# Review of a minibinder for Pseudomonas purine nucleoside phosphorylase

Target sequence: MACTIMTADCLPALFCRRDGTRVAAAHAGWRGLAAGVLEATADSLQSAPEDIMVWLGPAIGQPSFEVGPEVREAFTASHPQTAAAFVASSNPDRFMADIYALARLRLAAQGISAVYGGGLDTFTDPRFFSYRRATRTGRFASLIWIEHA

Starting binder, 70 residues: MRTYIRIRVLALDDDDDDDDDAVVRYVQEVEFIIEPGKPPEFRPPPFSEDGSRRTLREVLEEIEEAERAR

A model of the two together, with the target as the first chain:
């Protein structure tokens, strides 16, 4: 059974066991990410961290993801290393957040290092626009499934 | 026995209320390849689109058929 996630700007994270026996998927906006949705999804695989692989699907990129100080605090209070995922915005008291870096840092804290993907910005990359709604970011389905040859 | 973990990203070209009826466009396809006795291989294919005009429902049905056939 394929795992399916519908997103627009939030992060789809697709998980599998290295032995190819299980898959899982998580939808991570900043609130879910700060609350530990990726950690919970990894736990559901019932696998050692070194035996988990994760693919980070297309999401809003740092150049487009402006947040307030409350978002930064939500991460840095429990995970100080996540401060590196934020840079000052040109708007006062705002930050530009790298949701991919936040995901990678949270997963690394769990011992999960086989993390792939990221580096895209669905807000500016025309591959992710809704062509029927001009330049607005469209909706996406991210699917993960197992096939045996 | 080779196992594929397949990943596919589909953009929905129609923003109707029922996502399953939306016509989809392939945006990205990625896979992990797992064989006994070998390290897993990550294969990020080039970004490409197929020319088919399928709905999300049709794509999901094809995946279920592929899972059963193997």
């Amino acid at each position: 059974m394929a795992c399916t996630i519908m997103t627009a700007d939030c992060l789809p994270a697709l998980f599998c066991r290295r032995d190819g026996t299980r898959v899982a998927a998580a939808h991570a906006g900043w609130r879910g990410l700060a609350a530990g949705v990726l950690e919970a999804t990894a736990d559901s695989l019932q696998s050692a961290p070194e035996d988990i692989m994760v693919w980070l699907g297309p999401a809003i990129g740092q150049p487009s993801f402006e947040v307030g100080p409350e978002v930064r605090e939500a991460f840095t209070a429990s995970h100080p290393q996540t401060a590196a995922a934020f840079v000052a915005s040109s708007n006062p008291d705002r930050f530009m957040a790298d949701i991919y870096a936040l995901a990678r840092l949270r997963l690394a804290a769990q011992g999960i290092s086989a993390v792939y993907g990221g580096g895209l910005d669905t807000f500016t990359d025309p591959r992710f626009f809704s062509y029927r709604r001009a330049t607005r970011t469209g909706r996406f389905a991210s699917l993960i499934w197992i096939e045996h040859a | 026995m080779r196992t594929y973990i397949r990943i596919r990203v589909l953009a929905l070209d129609d923003d109707d209320d029922d996502d399953d009826d939306a016509v989809v466009r392939y945006v990205q396809e990625v896979e992990f390849i797992i064989e006994p006795g070998k390290p897993p291989e990550f294969r990020p294919p080039p970004f490409s689109e197929d020319g088919s005009r399928r709905t999300l429902r049709e794509v999901l049905e094809e995946i279920e058929e592929a899972e059963r056939a193997r």

The site lay along a target strand running from Arg139 toward Ala149. The binder's first strand paired with it through backbone hydrogen bonds, while its other strands covered a hydrophobic patch around target Trp55. An aspartate-rich binder loop faced target Arg133 and Arg139, and the binder's helix lay over target Leu143 and Trp145.

All structures and binding changes here came from a computational model's assessment of predicted interfaces, not from measurement.

## 1. p.Phe42Tyr/p.Glu67Ala

The p.Phe42Tyr/p.Glu67Ala candidate was predicted to bind more tightly than the starting design. On the third strand, Tyr42 preserved the ring's packing against target Trp55 and Tyr116, and its hydroxyl allowed a hydrogen bond to Trp55. In the helix, Ala67 gave up glutamate's hydrogen bond to the target Met1 backbone. Both substitutions were carried forward, their separate contributions unresolved.

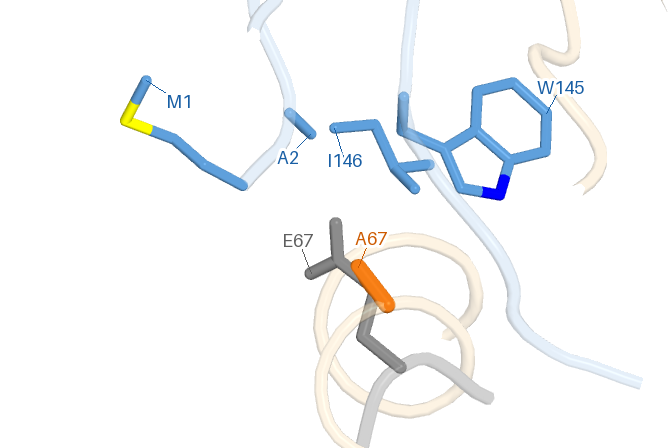
Binder p.Glu67Ala near target Met1, Trp145 and Ile146, with the old side chain gray, the new one orange and target residues blue. Each close-up shows one of several predicted models, with close polar atoms joined by dashes; the description keeps to bonds found in a majority of the models.

## 2. p.Asp14Lys/p.Leu56Ala/p.Ile63Ala

For p.Asp14Lys/p.Leu56Ala/p.Ile63Ala, predicted binding deteriorated. Lys14 put a positive charge in the loop where aspartate had formed a salt bridge with target Arg139. In the helix, Ala56 lost leucine's contact with target Met6, although Ala63 still reached target Trp145. Charge reversal and reduced packing were both plausible costs, and the candidate was dropped.

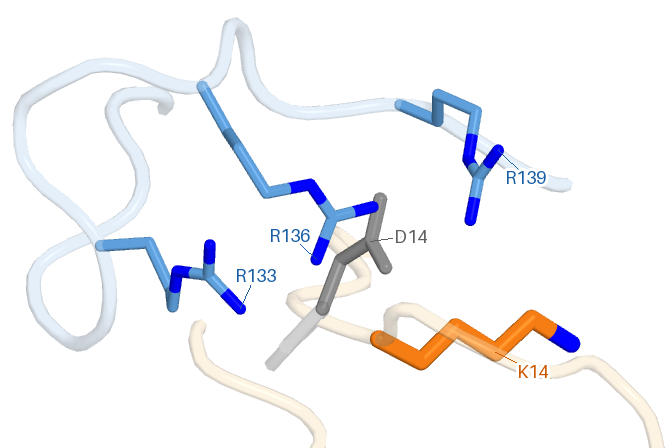
Binder p.Asp14Lys near target Arg133, Arg136 and Arg139.

## 3. p.Ala11Val

The p.Ala11Val variant was expected to bind more tightly than the best design so far. On the first strand, alanine had only grazed the target, whereas valine packed against target Phe128. Its branched side chain, well suited to strands, probably filled this aromatic corner better. Val11 was kept.

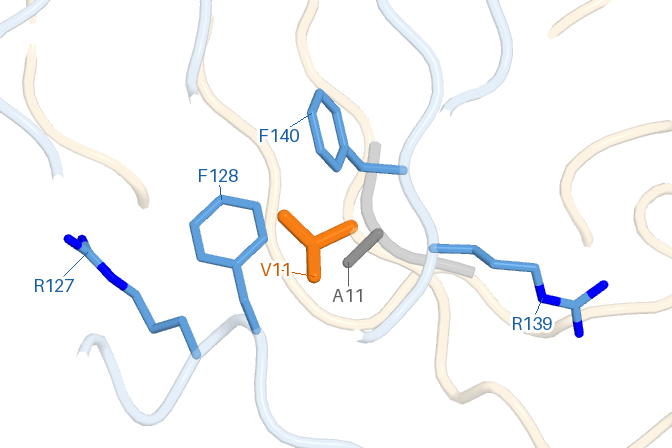
Binder p.Ala11Val among target Arg127, Phe128, Arg139 and Phe140.

## 4. p.Pro45Tyr/p.Leu56Phe/p.Ile63Val

With p.Pro45Tyr/p.Leu56Phe/p.Ile63Val included, the binder was predicted to outbind the best design so far. The larger Phe56 rested on target Ala141, which leucine had scarcely reached. Val63 retained target Trp145 but lost Met1 and Leu143. Loop position 45 made no lasting contact before or after, though binder Phe47 nearby gained target Phe128. All three were adopted, with none individually credited.

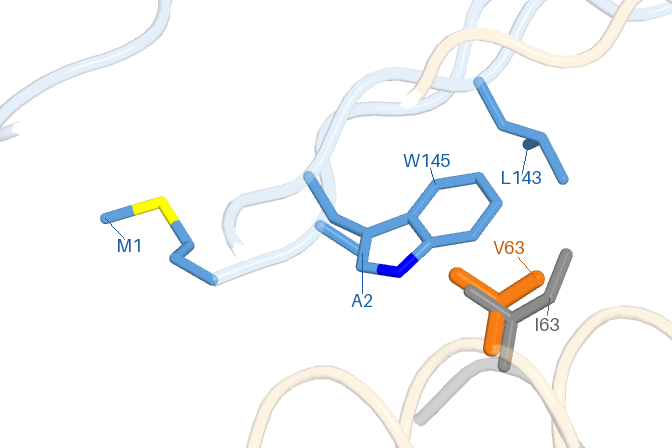
Binder p.Ile63Val near target Met1, Leu143 and Trp145.

## 5. p.Val11Ala/p.Tyr42Phe/p.Ala67Glu

When the binder carried p.Val11Ala/p.Tyr42Phe/p.Ala67Glu, its computed affinity fell. Ala11 touched target Phe140 instead of Phe128, Phe42 lost the hydrogen bond to target Trp55, and Glu67 lay against target Trp145 as alanine had. These reversions undid two earlier steps together, obscuring which mattered, and were rejected.

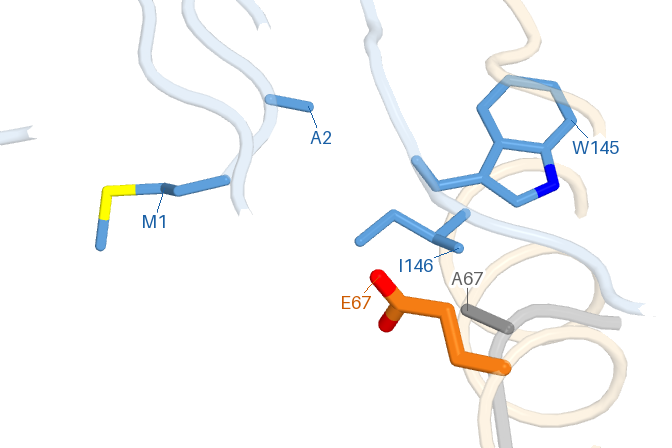
Binder p.Ala67Glu near target Met1, Trp145 and Ile146.

## 6. p.Val27Pro

Once p.Val27Pro was made, modelled binding was worse. Neither residue made sustained target contact from this second-strand position. Proline lacks a backbone amide hydrogen and may have disturbed the binder's own sheet; elsewhere, binder Leu12 lost its packing against target Arg139. Val27 stayed.

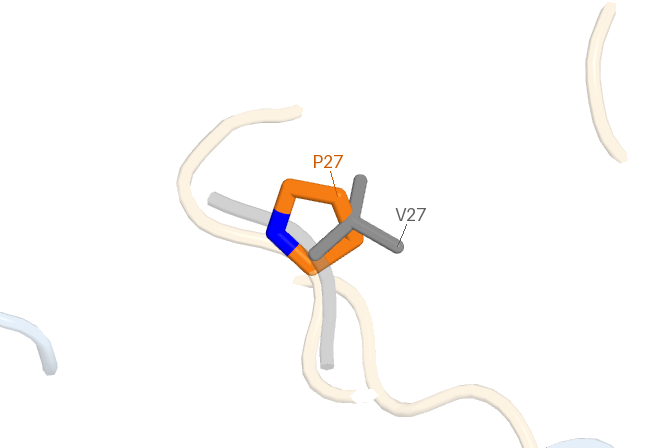
Binder p.Val27Pro, with no target residue close enough to draw.

## 7. p.Val11Ala/p.Asp16Pro/p.Phe47Trp

The p.Val11Ala/p.Asp16Pro/p.Phe47Trp candidate was predicted to bind much like the best design so far. Pro16 lost a backbone hydrogen bond to target Arg139. The larger Trp47 added target Pro58 and Phe140 to its neighbors, and Ala11 touched both target Phe128 and Phe140. Extra packing may have offset the smaller residue at 11, but nothing was carried forward.

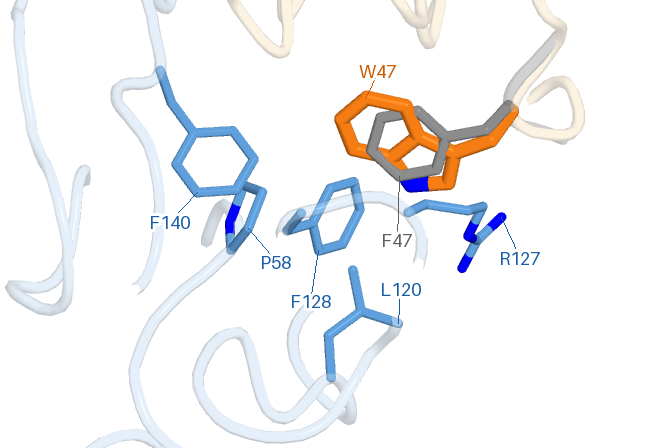
Binder p.Phe47Trp among target Pro58, Leu120, Arg127, Phe128 and Phe140.

## 8. p.Tyr42Phe/p.Ala67Glu

For p.Tyr42Phe/p.Ala67Glu, computed binding persisted essentially unchanged. Phe42 lost the hydrogen bond to target Trp55, while Glu67 regained one to the target Met1 backbone. The pair that helped in candidate 1 thus seemed dispensable here. Candidate 5 differed only by also having Ala11, which implicated the loss of valine in that decline. Tyr42 and Ala67 remained.

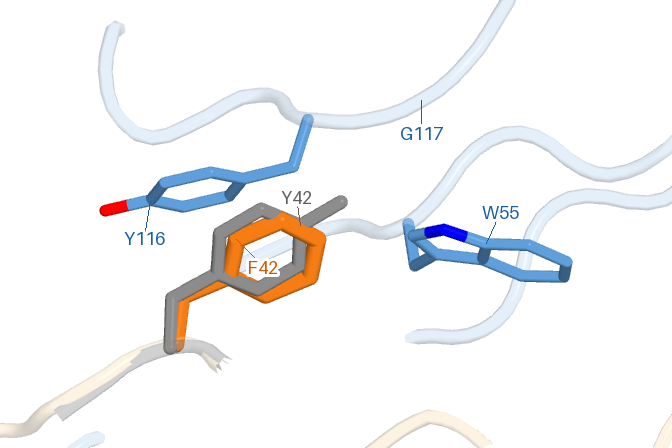
Binder p.Tyr42Phe beside target Trp55, Tyr116 and Gly117.

## 9. p.Tyr26Ile/p.Phe47Trp/p.Phe56Leu

The p.Tyr26Ile/p.Phe47Trp/p.Phe56Leu variant was expected to bind about as well as the best design so far. On the second strand, Ile26 lost tyrosine's contact with target Arg127. Trp47 this time packed only against Arg127, and Leu56 just brushed target Ala141. New packing by binder Leu10 and Leu12 may have compensated. The candidate was set aside.

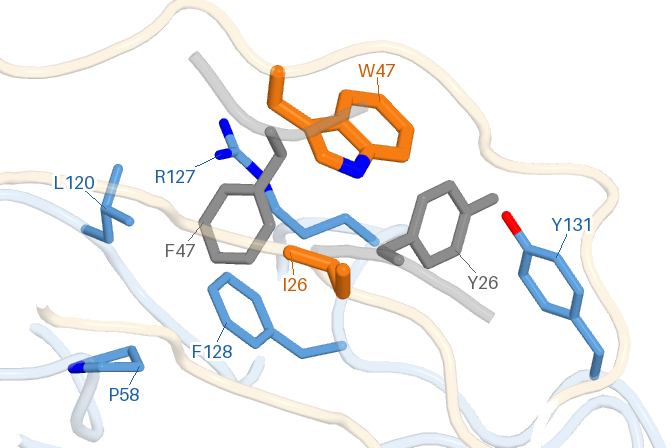
Binder p.Tyr26Ile/p.Phe47Trp near target Leu120, Arg127, Phe128 and Tyr131.

## 10. p.Ile7Ala/p.Leu12Tyr/p.Asp14Leu

With p.Ile7Ala/p.Leu12Tyr/p.Asp14Leu included, the binder was predicted to underperform the best design so far by a wide margin. On the first strand, Ala7 no longer reached target Leu14, probably leaving a hydrophobic gap. Tyr12 kept its backbone pairing and added contact with target Phe140. Binder Leu14 could not form aspartate's salt bridges with target Arg133 and Arg139. The blame could not be apportioned, and all three were discarded.

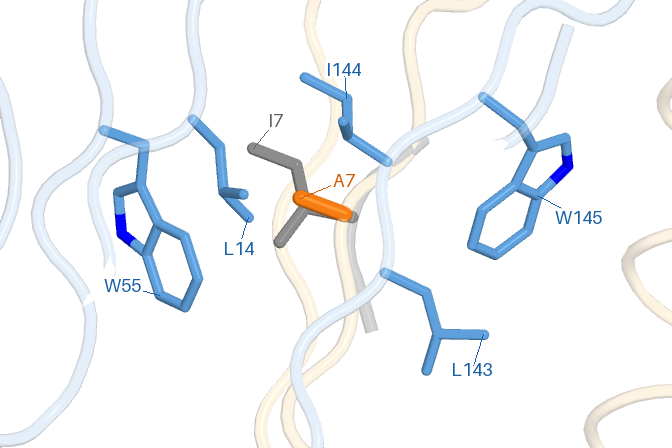
Binder p.Ile7Ala among target Leu14, Trp55 and Ile144.

## 11. p.Asp13Arg/p.Asp17Ser/p.Phe56Tyr

When the binder carried p.Asp13Arg/p.Asp17Ser/p.Phe56Tyr, its predicted affinity rose. Both loop aspartates had been largely idle. Arg13 now hydrogen-bonded to target Arg139 through its backbone, and Ser17 through both backbone and side chain. Binder Asp14 traded its salt bridges for hydrogen bonds to the backbone of target Tyr131 and Arg132, while Tyr56 extended to target Met6. Less crowding of negative charge may have helped the loop settle. All three were kept.

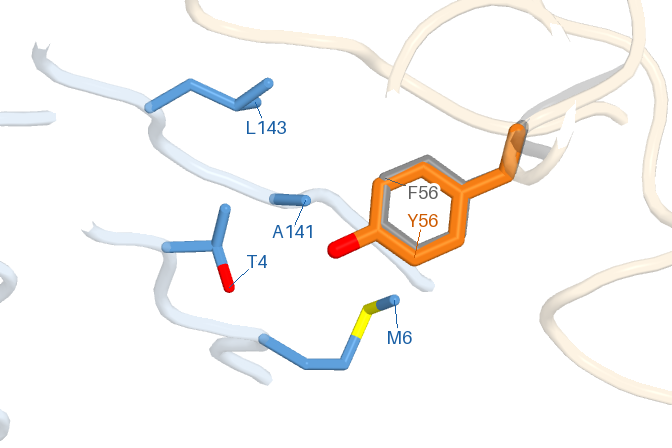
Binder p.Phe56Tyr near target Thr4, Met6, Ala141 and Leu143.

## 12. p.Leu60Arg

Once p.Leu60Arg was made, the binder was modelled to bind about equally well. Leucine had packed against target Thr4 and Leu143, which arginine hardly touched, suggesting that this helix contact contributed little. Leu60 was retained.

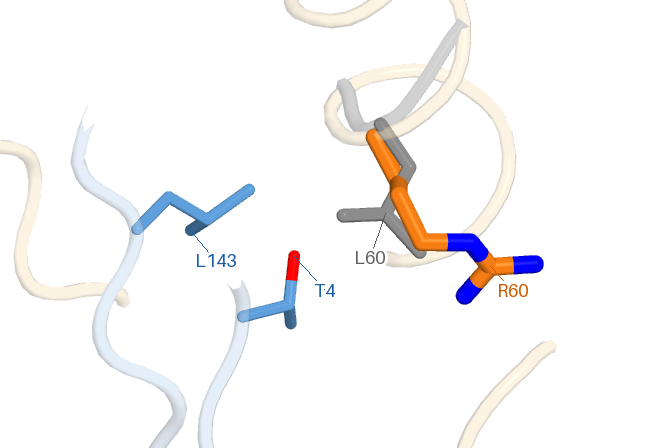
Binder p.Leu60Arg beside target Thr4 and Leu143.

## 13. p.Asp14Ala

The p.Asp14Ala candidate was predicted to bind more loosely. Alanine still touched target Ser130 but could not hydrogen-bond to it or to the backbone of target Tyr131 and Arg132. Binder Ser17 also lost its side-chain bond to target Arg139. The carboxylate appeared to anchor the loop, consistent with the declines in candidates 2 and 10. Asp14 stayed.

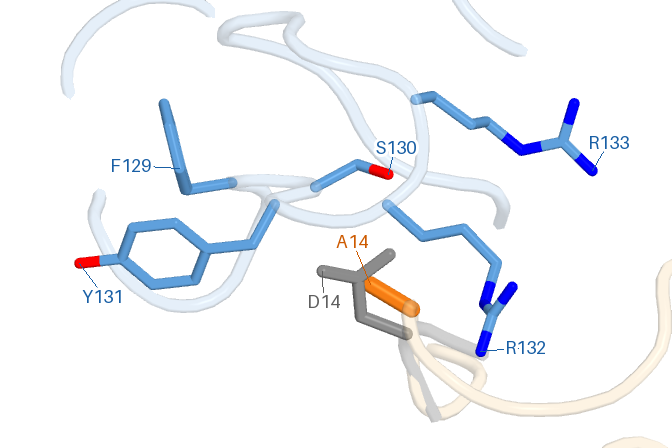
Binder p.Asp14Ala beside target Ser130, Tyr131, Arg132 and Arg133.

## 14. p.Asp14Gly/p.Ser17Asp

For p.Asp14Gly/p.Ser17Asp, modelled binding deteriorated. Gly14 lost the hydrogen bonds to target residues 130 to 132, and Asp17 failed to hold target Arg139 despite their opposite charges. Binder Asp15 let go of that arginine too. Losing Asp14 had already been costly alone, so the role of Ser17 remained uncertain. Neither substitution was adopted.

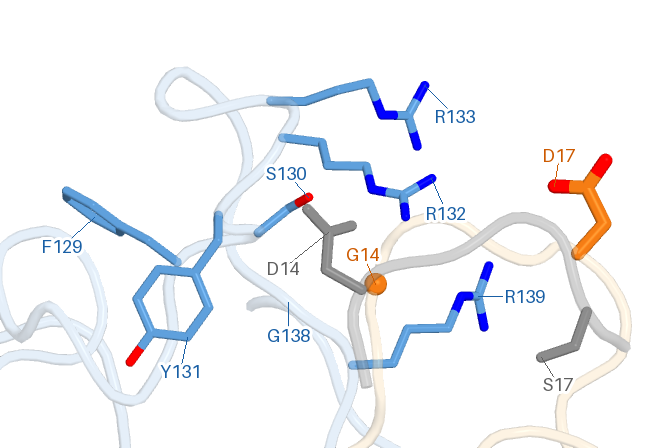
Binder p.Asp14Gly/p.Ser17Asp near target Ser130, Tyr131, Arg132 and Arg139.

## 15. p.Asp15Met

The p.Asp15Met variant was expected to bind less tightly than the best design so far. Uncharged methionine lost both the salt bridge and the backbone hydrogen bond to target Arg139. Binder Arg13 and Ser17 also lost bonds to it, suggesting that the charge pair organized the surrounding loop. Asp15 was retained.

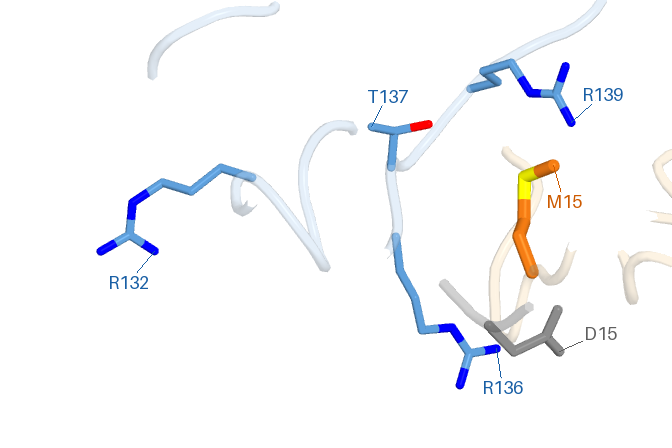
Binder p.Asp15Met near target Arg132, Arg136 and Arg139.

## 16. p.Tyr26Trp

With p.Tyr26Trp included, predicted binding tracked the best design so far closely. Tryptophan lay against target Arg127 as tyrosine had, so the larger ring found no new partner. Tyr26 remained.

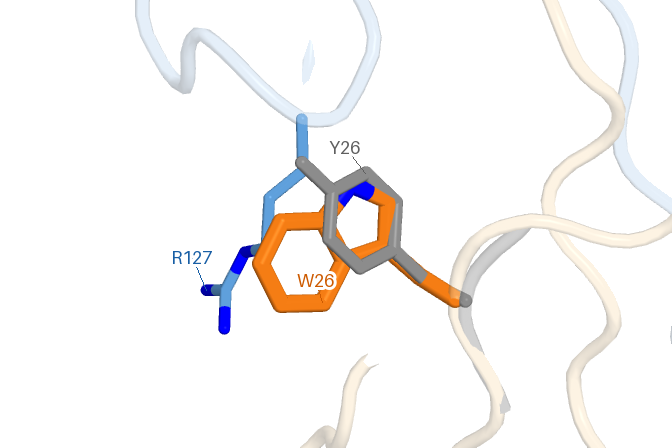
Binder p.Tyr26Trp beside target Arg127.

## The best design and what the target favored

Candidate 11 was the best overall, with a confidently modelled interface and far stronger predicted binding than the start. It carried p.Ala11Val/p.Asp13Arg/p.Asp17Ser/p.Phe42Tyr/p.Pro45Tyr/p.Leu56Tyr/p.Ile63Val/p.Glu67Ala.

Final binder: MRTYIRIRVLVLRDDDSDDDDAVVRYVQEVEFIIEPGKPPEYRPYPFSEDGSRRTYREVLEEVEEAARAR

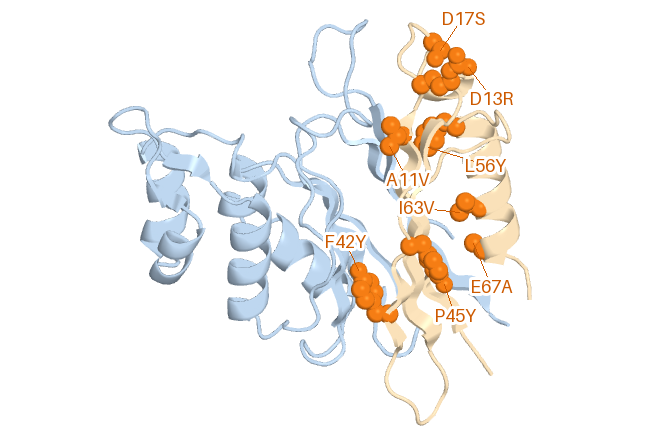
The final complex, with the target pale blue, the binder pale orange and side chains differing from the start shown as orange spheres.

The predictions favored a binder strand paired with target residues 139 to 149 and lined with hydrophobic side chains. Val11 against target Phe128 and Phe140 had the most direct support. Binder Ile7, Phe32 and an aromatic residue at 42 covered the patch around target Trp55, though none was tested alone.

In the binder loop, the predictions favored precisely placed carboxylates over sheer negative charge: Asp14 for target residues 130 to 132, and Asp15 for target Arg139. Arg13, Ser17 and the helix's Tyr56 helped as a group. Binder positions 26, 47, 60 and 67 appeared more tolerant, and larger rings at 26 or 47 brought no evident gain. The changes to avoid were replacing Asp14 or Asp15, putting proline at strand position 27, shrinking Val11 without compensating packing and, less certainly, truncating Ile7.